A binder for this site on the DUF1364 domain-containing protein has to handle mixed chemistry: hydrophobic side chains sit beside positively charged lysines and arginine, with backbone groups available for hydrogen bonds in both an N-terminal loop and a C-terminal strand. The binder here is a nanobody (VHH), numbered sequentially along its chain. All structures and outcomes are computed predictions, with no experimental measurements behind them.

Target: MSLISKKIRNSARGQECQVRIPSVCNRNNETVILAHVGKGSGMGQKCDDIHATYACSACHDVIDRRVRQDNASEVQVYAYEGMVRTQKLLLEQELIRVAK

Starting nanobody: QVQLQESGGGLVQAGGSLRLSCTTSGFTDDTGLLSWFRQAPGEEREFVGAIWWDTGLTDYADSVEGRFTISRDNAKNTFYLQMNSLKTEDTAVYYCARDVGRIILFGDSQGNLVWGQGTQVTVSS

Predicted starting complex, target first:
Amino acid sequence: MSLISKKIRNSARGQECQVRIPSVCNRNNETVILAHVGKGSGMGQKCDDIHATYACSACHDVIDRRVRQDNASEVQVYAYEGMVRTQKLLLEQELIRVAK
Amino acid sequence: QVQLQESGGGLVQAGGSLRLSCTTSGFTDDTGLLSWFRQAPGEEREFVGAIWWDTGLTDYADSVEGRFTISRDNAKNTFYLQMNSLKTEDTAVYYCARDVGRIILFGDSQGNLVWGQGTQVTVSS
């Protein structure tokens, strides 16, 4: 079972990047997408949209490993924190709910 | 146990209107997501629209936005799909569904859905 929503993916337009890798983040809200993070995200399979972060194009390229980085573990921490911040935003926007 | 029953399908001419109903039973949670889907022969089931039961906030597929409206009547445990300006491409079996998952995503969610039996809508030219 996968938690997938076009509404959630489209919610990224105009949002602020939540990944914010220093010296990488371009702070260009127009480029922000819902970027999936963690295991399985790069295999072309459908991943849960709650395991994702609002990310500008530059941060997204680093997360997806399209741009080489020296500190892969540090990048993962930025992506995780971005996901946590994004999940809070999704809850505040009523784009996700916990039942009950 | 959650159960759903569609009604109101039928034959209608292009440009016409039709209202579908979905009655829910076994439903005690007023924070849920209710949805309409449709399936044409030989095609996969397609999202039409969804509503948060408690707030009435709706989301629609691009193909039906502006023509279809979802509403609800909490006193009757019923929600509706008002279909206007119908096209032959709208011909399908229409299903209502409820997301019974612990985590619920707004819009085109295909998580833990419970389905109705479906009702046929046929739009003739």
């Amino acid at each position: 079972m996968s938690l997938i929503s076009k509404k959630i993916r489209n919610s990224a337009r105009g949002q602020e990047c939540q990944v914010r890798i220093p010296s990488v983040c371009n702070r260009n809200n127009e480029t922000v997408i819902l970027a999936h993070v963690g295991k399985g995200s790069g295999m072309g399979q459908k991943c849960d949209d709650i395991h994702a972060t609002y990310a500008c194009s530059a941060c997204h390229d680093v997360i997806d490993r399209r741009v080489r980085q020296d500190n892969a573990s540090e990048v993962q921490v930025y992506a995780y924190e971005g996901m946590v911040r994004t999940q809070k935003l999704l809850l505040e926007q009523e784009l996700i709910r916990v039942a009950k | 146990q959650v159960q759903l029953q569609e009604s109101g399908g039928g034959l209608v001419q292009a440009g016409g209107s039709l209202r579908l109903s979905c009655t829910t039973s076994g439903f005690t949670d007023d924070t849920g997501l209710l949805s309409w889907f449709r399936q044409a022969p030989g095609e996969e089931r397609e999202f039409v629209g969804a509503i948060w039961w408690d707030t009435g906030l709706t989301d629609y597929a691009d193909s039906v936005e502006g023509r279809f409206t979802i509403s609800r009547d909490n006193a009757k445990n019923t929600f509706y799909l008002q279909m206007n300006s119908l096209k032959t491409e709208d011909t399908a079996v229409y299903y209502c569904a409820r997301d019974v998952g612990r985590i619920i995503l707004f819009g085109d969610s295909q998580g833990n859905l419970v389905w109705g039996q479906g009702t046929q809508v046929t739009v003739s030219s």

At the start, CDR3 residues R102, I104 and F106 pair backbone to backbone with target A99, R97 and L95, while binder L105 nestles among target L3, I4, S5, I8, I50 and I96. From CDR2, W52 and D54 engage target R97, and D59 forms a salt bridge with target K7. Every mutation below is in the binder.

Trial 1 is G111→E in CDR3, and the modelled interaction gets much stronger. Glycine only grazes target M1, S2 and L3, whereas glutamate packs against them, plausibly giving that loop a surface to rest on. Binder N112 loses target M1, but target K6 gains a salt bridge with binder D62 and a hydrogen bond from its backbone to binder D108. E111 is carried forward.

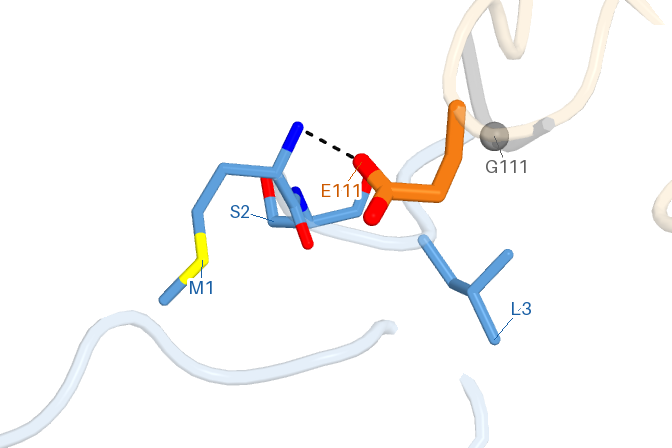
G111→E beside target M1, S2 and L3, with the old side chain gray, the new one orange and target residues blue. These views use one predicted model apiece and draw its polar contacts as dashes; the text goes by what most predictions agree on, which may be fewer bonds.

Trial 2, S109→V in CDR3, ranks far lower than the best design so far. Serine brushes target L3 and I4; valine packs against S5 instead. Binder L105, D108 and E111 lose contacts with target I4, K6 and S2, respectively, suggesting that the branched side chain unsettles its neighbours.

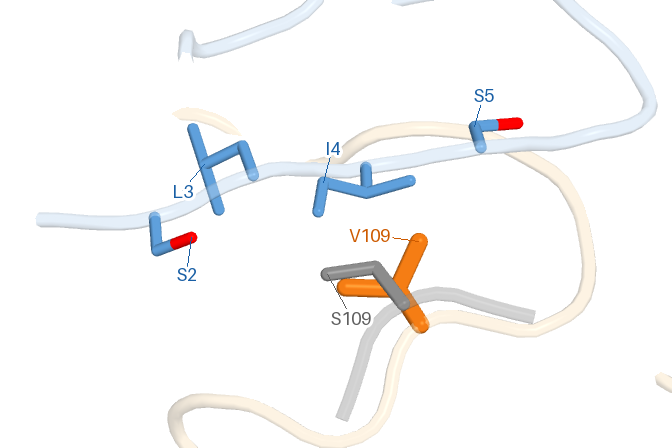
S109→V with target S2, L3, I4 and S5.

In trial 3, I103→S in CDR3 makes a much poorer predicted binder. Isoleucine lies against target I50, and the serine variant cannot be placed reliably. Lost hydrophobic surface is a likely cause.

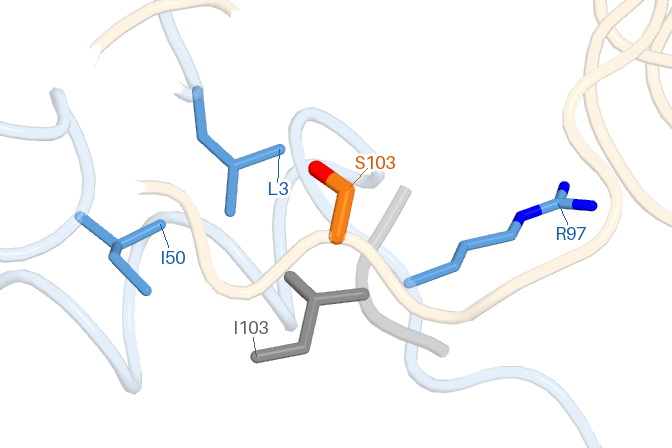
I103→S, overlaid on the earlier design's pose, with target L3, I50 and R97.

Trial 4 tries D108→R in CDR3, and predicted affinity is far lower. The hydrogen bond to the target K6 backbone gives way to packing and backbone pairing with target L3, and the new positive charge sits near target R9. Despite gains elsewhere, binder L105 loses target L3, I4 and S5. Repulsion and disturbed packing may both contribute.

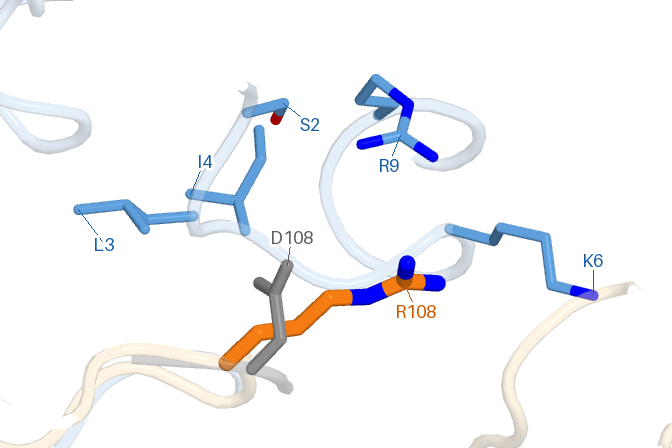
D108→R, with the old binder overlaid on the new pose, near target L3, K6 and R9.

Trial 5, T55→Y in CDR2, ranks lower. Threonine hardly reaches target R97, while tyrosine packs against it. That added contact does not explain the decline.

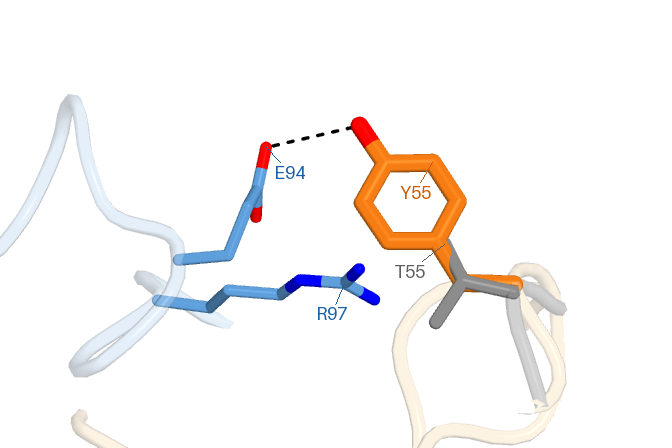
T55→Y with target E94 and R97.

With L105→W in CDR3, trial 6, the modelled interaction gets much weaker. Tryptophan keeps target I8, I50 and I96 and reaches D49 and L90, but gives up L3, I4 and S5. Binder I103, D108 and E111 also lose contacts, though new ones form around target K6 and K7. The ring is probably too bulky to preserve the fit.

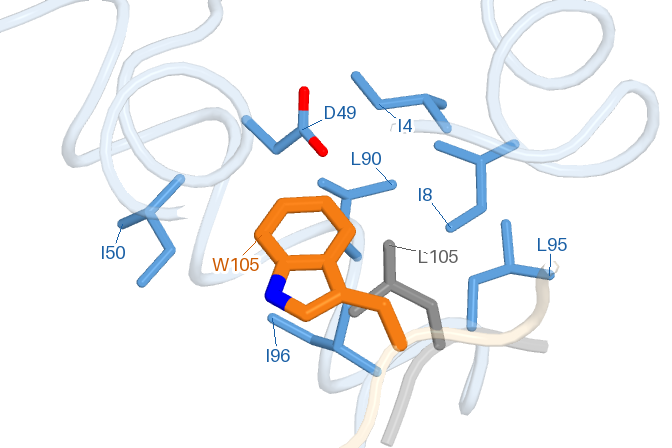
L105→W among target I4, I8, D49, I50, L90, L95 and I96.

Trial 7, D59→W in CDR2, leaves predicted affinity about the same. In the best design so far, aspartate packs against target K7 without the starting salt bridge. Tryptophan covers both target K6 and K7, while binder D62 loses its salt bridge to K6. Gain and loss may cancel, and D59 stays.

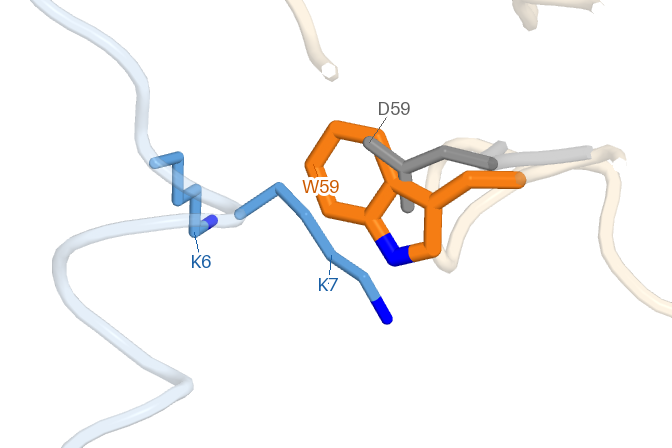
D59→W with target K6 and K7.

Trial 8, S109→N, gives a better predicted binder. Where serine only skims target L3 and I4, asparagine packs against both and hydrogen-bonds to the I4 backbone. Its amide seems to combine reach and polarity in a way that neither serine nor valine does. N109 joins E111 in the best design so far.

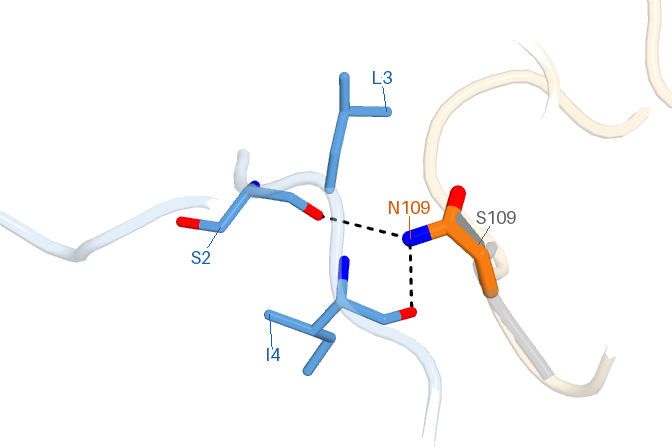
S109→N with target S2, L3 and I4.

In trial 9, D29→Q in CDR1 ranks about the same and is not kept. Aspartate has only a glancing contact with target K100, and glutamine finds no consistent partner, so little appears to be at stake.

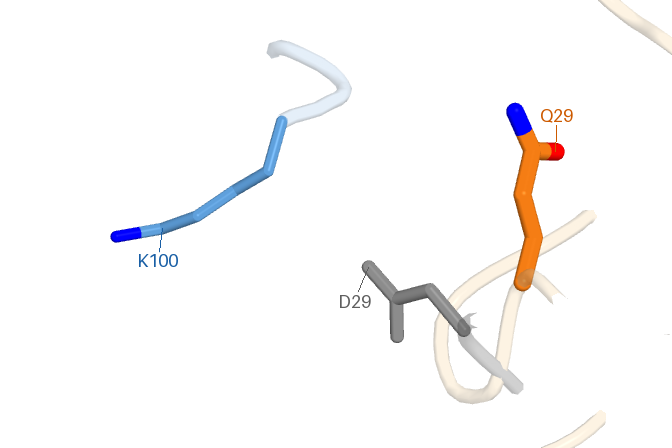
D29→Q with target K100.

Trial 10 is L105→N, and predicted affinity is far lower. Leucine now contacts target L3, I4, S5, I8 and I96; with asparagine, no dependable binding arrangement emerges. A polar amide presumably suits this largely hydrophobic patch poorly.

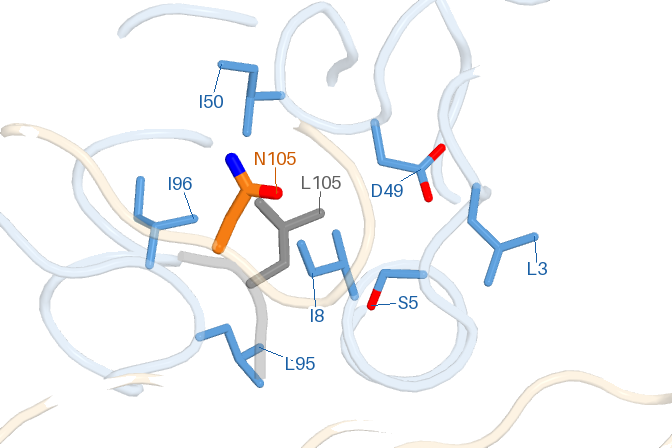
L105→N among target L3, S5, I8, I50 and I96.

Trial 11, D59→K, makes the modelled interaction much weaker. In the best design so far, aspartate both packs against target K7 and forms a salt bridge with it, whereas lysine scarcely meets it. Binder F106 also loses target K7, and binder N109 and E111 lose target L3, despite new contacts elsewhere. Putting like charges together is the likely problem.

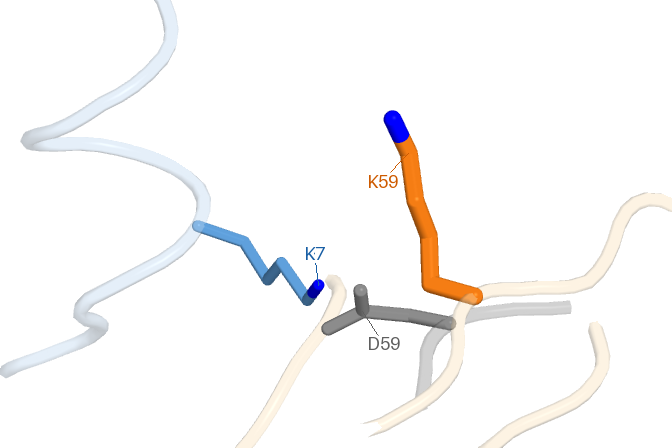
D59→K with target K7.

Trial 12 tests D59→A, which ranks far lower. Alanine still packs against target K7 but cannot form the salt bridge, and binder I103 loses target L3. This position may need either a negative charge or tryptophan's broad packing surface, although tryptophan was tried before N109 was present.

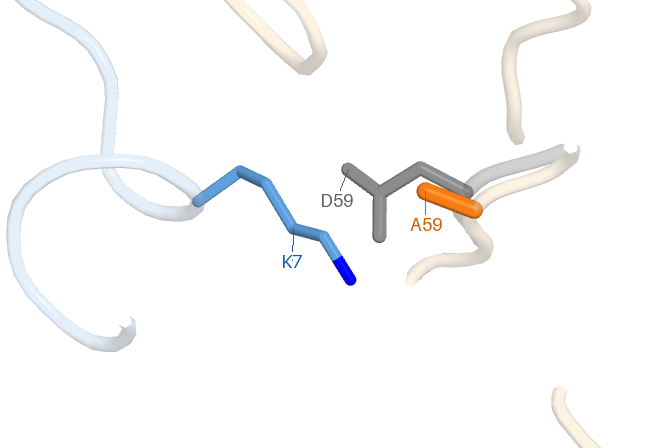
D59→A with target K7.

In trial 13, I103→L yields a poorer predicted binder. Isoleucine now rests against target L3; leucine keeps that contact and adds target I50, but binder N109 loses its packing on L3. Side-chain shape apparently matters here as well as hydrophobicity.

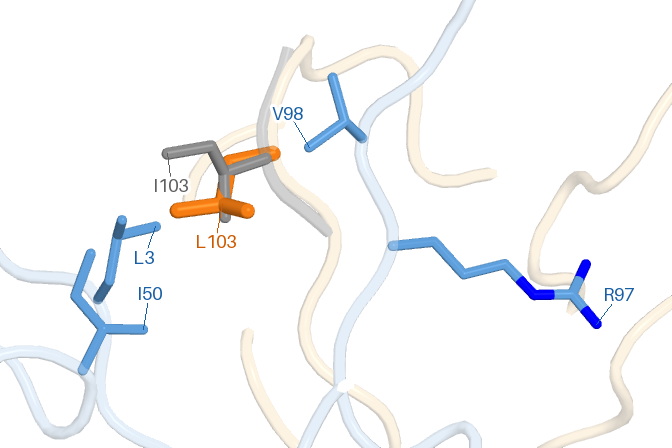
I103→L with target L3, I50, R97 and V98.

Trial 14 introduces N112→V in CDR3, and predicted affinity is much lower. Asparagine only brushes target L3, yet the valine variant's position on the target is uncertain. The contacts do not account for so large an effect.

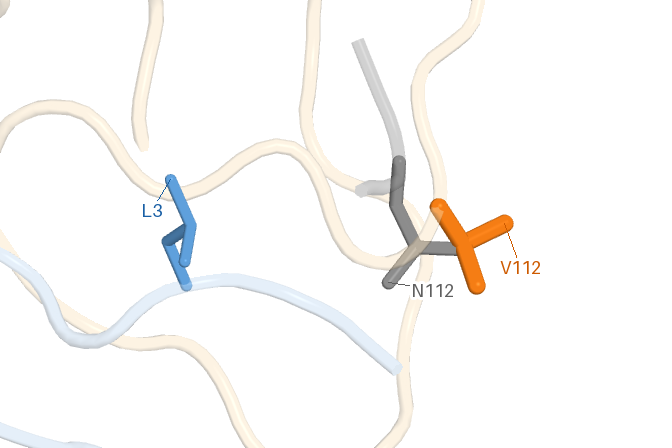
N112→V with target L3.

With W52→D in CDR2, trial 15, the modelled interaction gets far weaker. Tryptophan packs against target R97 and hydrogen-bonds to the target E94 backbone, while the variant has no reliable placement. Aspartate might look like a good partner for arginine, but it lacks both the ring and the hydrogen-bond donor, which probably explains the loss.

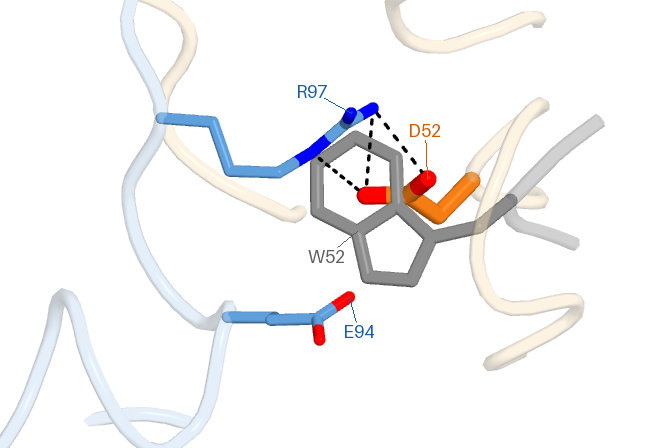
W52→D with target E94 and R97.

Trial 16, I104→D in CDR3, ranks far lower. Isoleucine pairs with target R97 through the backbone, and the variant does not settle into a clear binding mode. Side chains can influence even backbone contacts: isoleucine favors an extended strand, and aspartate may support that shape poorly.

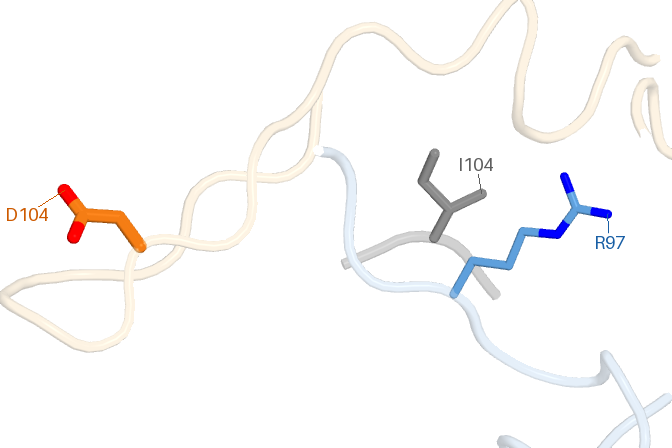
I104→D, overlaid on the earlier design's pose, with target R97.

In trial 17, D29→E leaves predicted affinity essentially unchanged. A faint contact with target K100 becomes a faint one with target A99, consistent with a peripheral position. D29 stays.

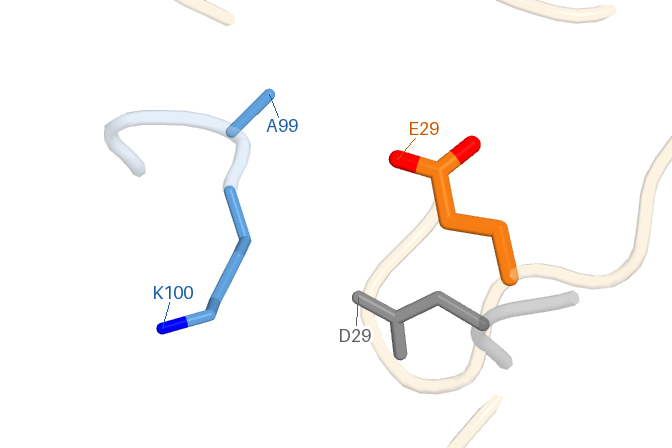
D29→E with target A99 and K100.

Trial 18, T55→Q, produces a much poorer predicted binder. Glutamine grazes target R97, as threonine does, and also E94. Binder L105 gains target D49, but binder D59 loses its salt bridge to target K7, and binder I103 and L105 both lose target L3. Together with the tyrosine result, this suggests that larger side chains fit poorly here.

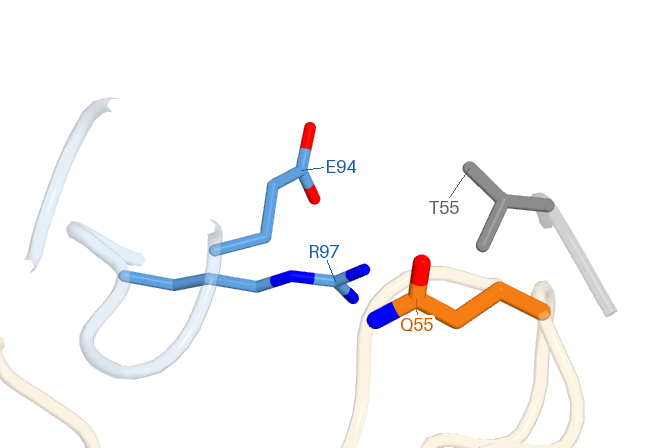
T55→Q with target E94 and R97.

Trial 19 is L105→K, and the modelled interaction gets much weaker. Leucine's fit against target L3, I4, S5, I8 and I96 gives way to a complex that cannot be modelled with confidence. Burying a charge among those residues is probably costly.

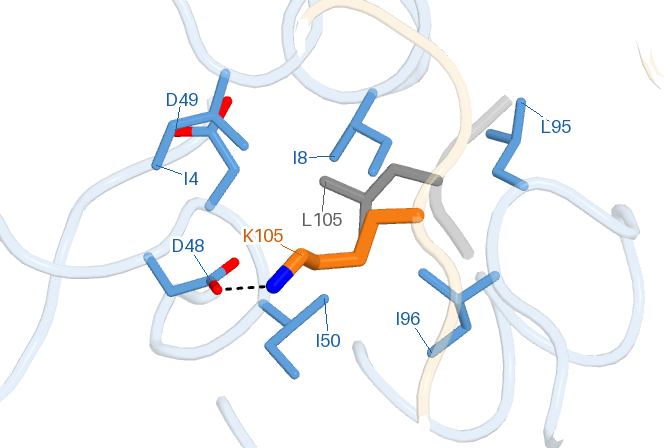
L105→K among target I4, I8, D49, I50 and I96.

The best design overall carries G111→E and S109→N. It ranks far higher than the starting nanobody, with moderate confidence in its predicted interface.

Final nanobody: QVQLQESGGGLVQAGGSLRLSCTTSGFTDDTGLLSWFRQAPGEEREFVGAIWWDTGLTDYADSVEGRFTISRDNAKNTFYLQMNSLKTEDTAVYYCARDVGRIILFGDNQENLVWGQGTQVTVSS

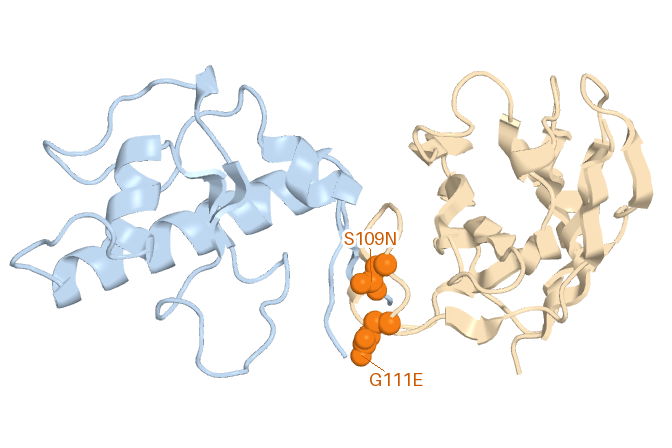
The final complex, with the target pale blue, the binder pale orange and the side chains from S109→N and G111→E as orange spheres.

For this target, the predictions favor a CDR3 that pairs with the C-terminal strand through the backbones of binder R102, I104 and F106 while also holding the N-terminal loop. Binder position 105 does best with leucine, ahead of bulky, polar or charged replacements, and positions 103 and 104 with isoleucine. The predicted gains come along target residues 1 to 4, from polar side chains long enough to pack there: in the final model, binder N109 and E111 also hydrogen-bond to the backbones of target I4 and S2.

Around that core, the predictions favor binder W52 against target R97 and acidic side chains near the target's basic residues. Binder D59 meets target K7 and binder D108 the K6 backbone, while the salt bridges from binder D54 and D62 are present but not directly tested. The changes to avoid in the binder are positive charge at 59 or 108, alanine at 59, aspartate at 52 or 104, valine at 109 or 112, and larger side chains at 55. Position 29 accepts glutamine or glutamate with no predicted benefit.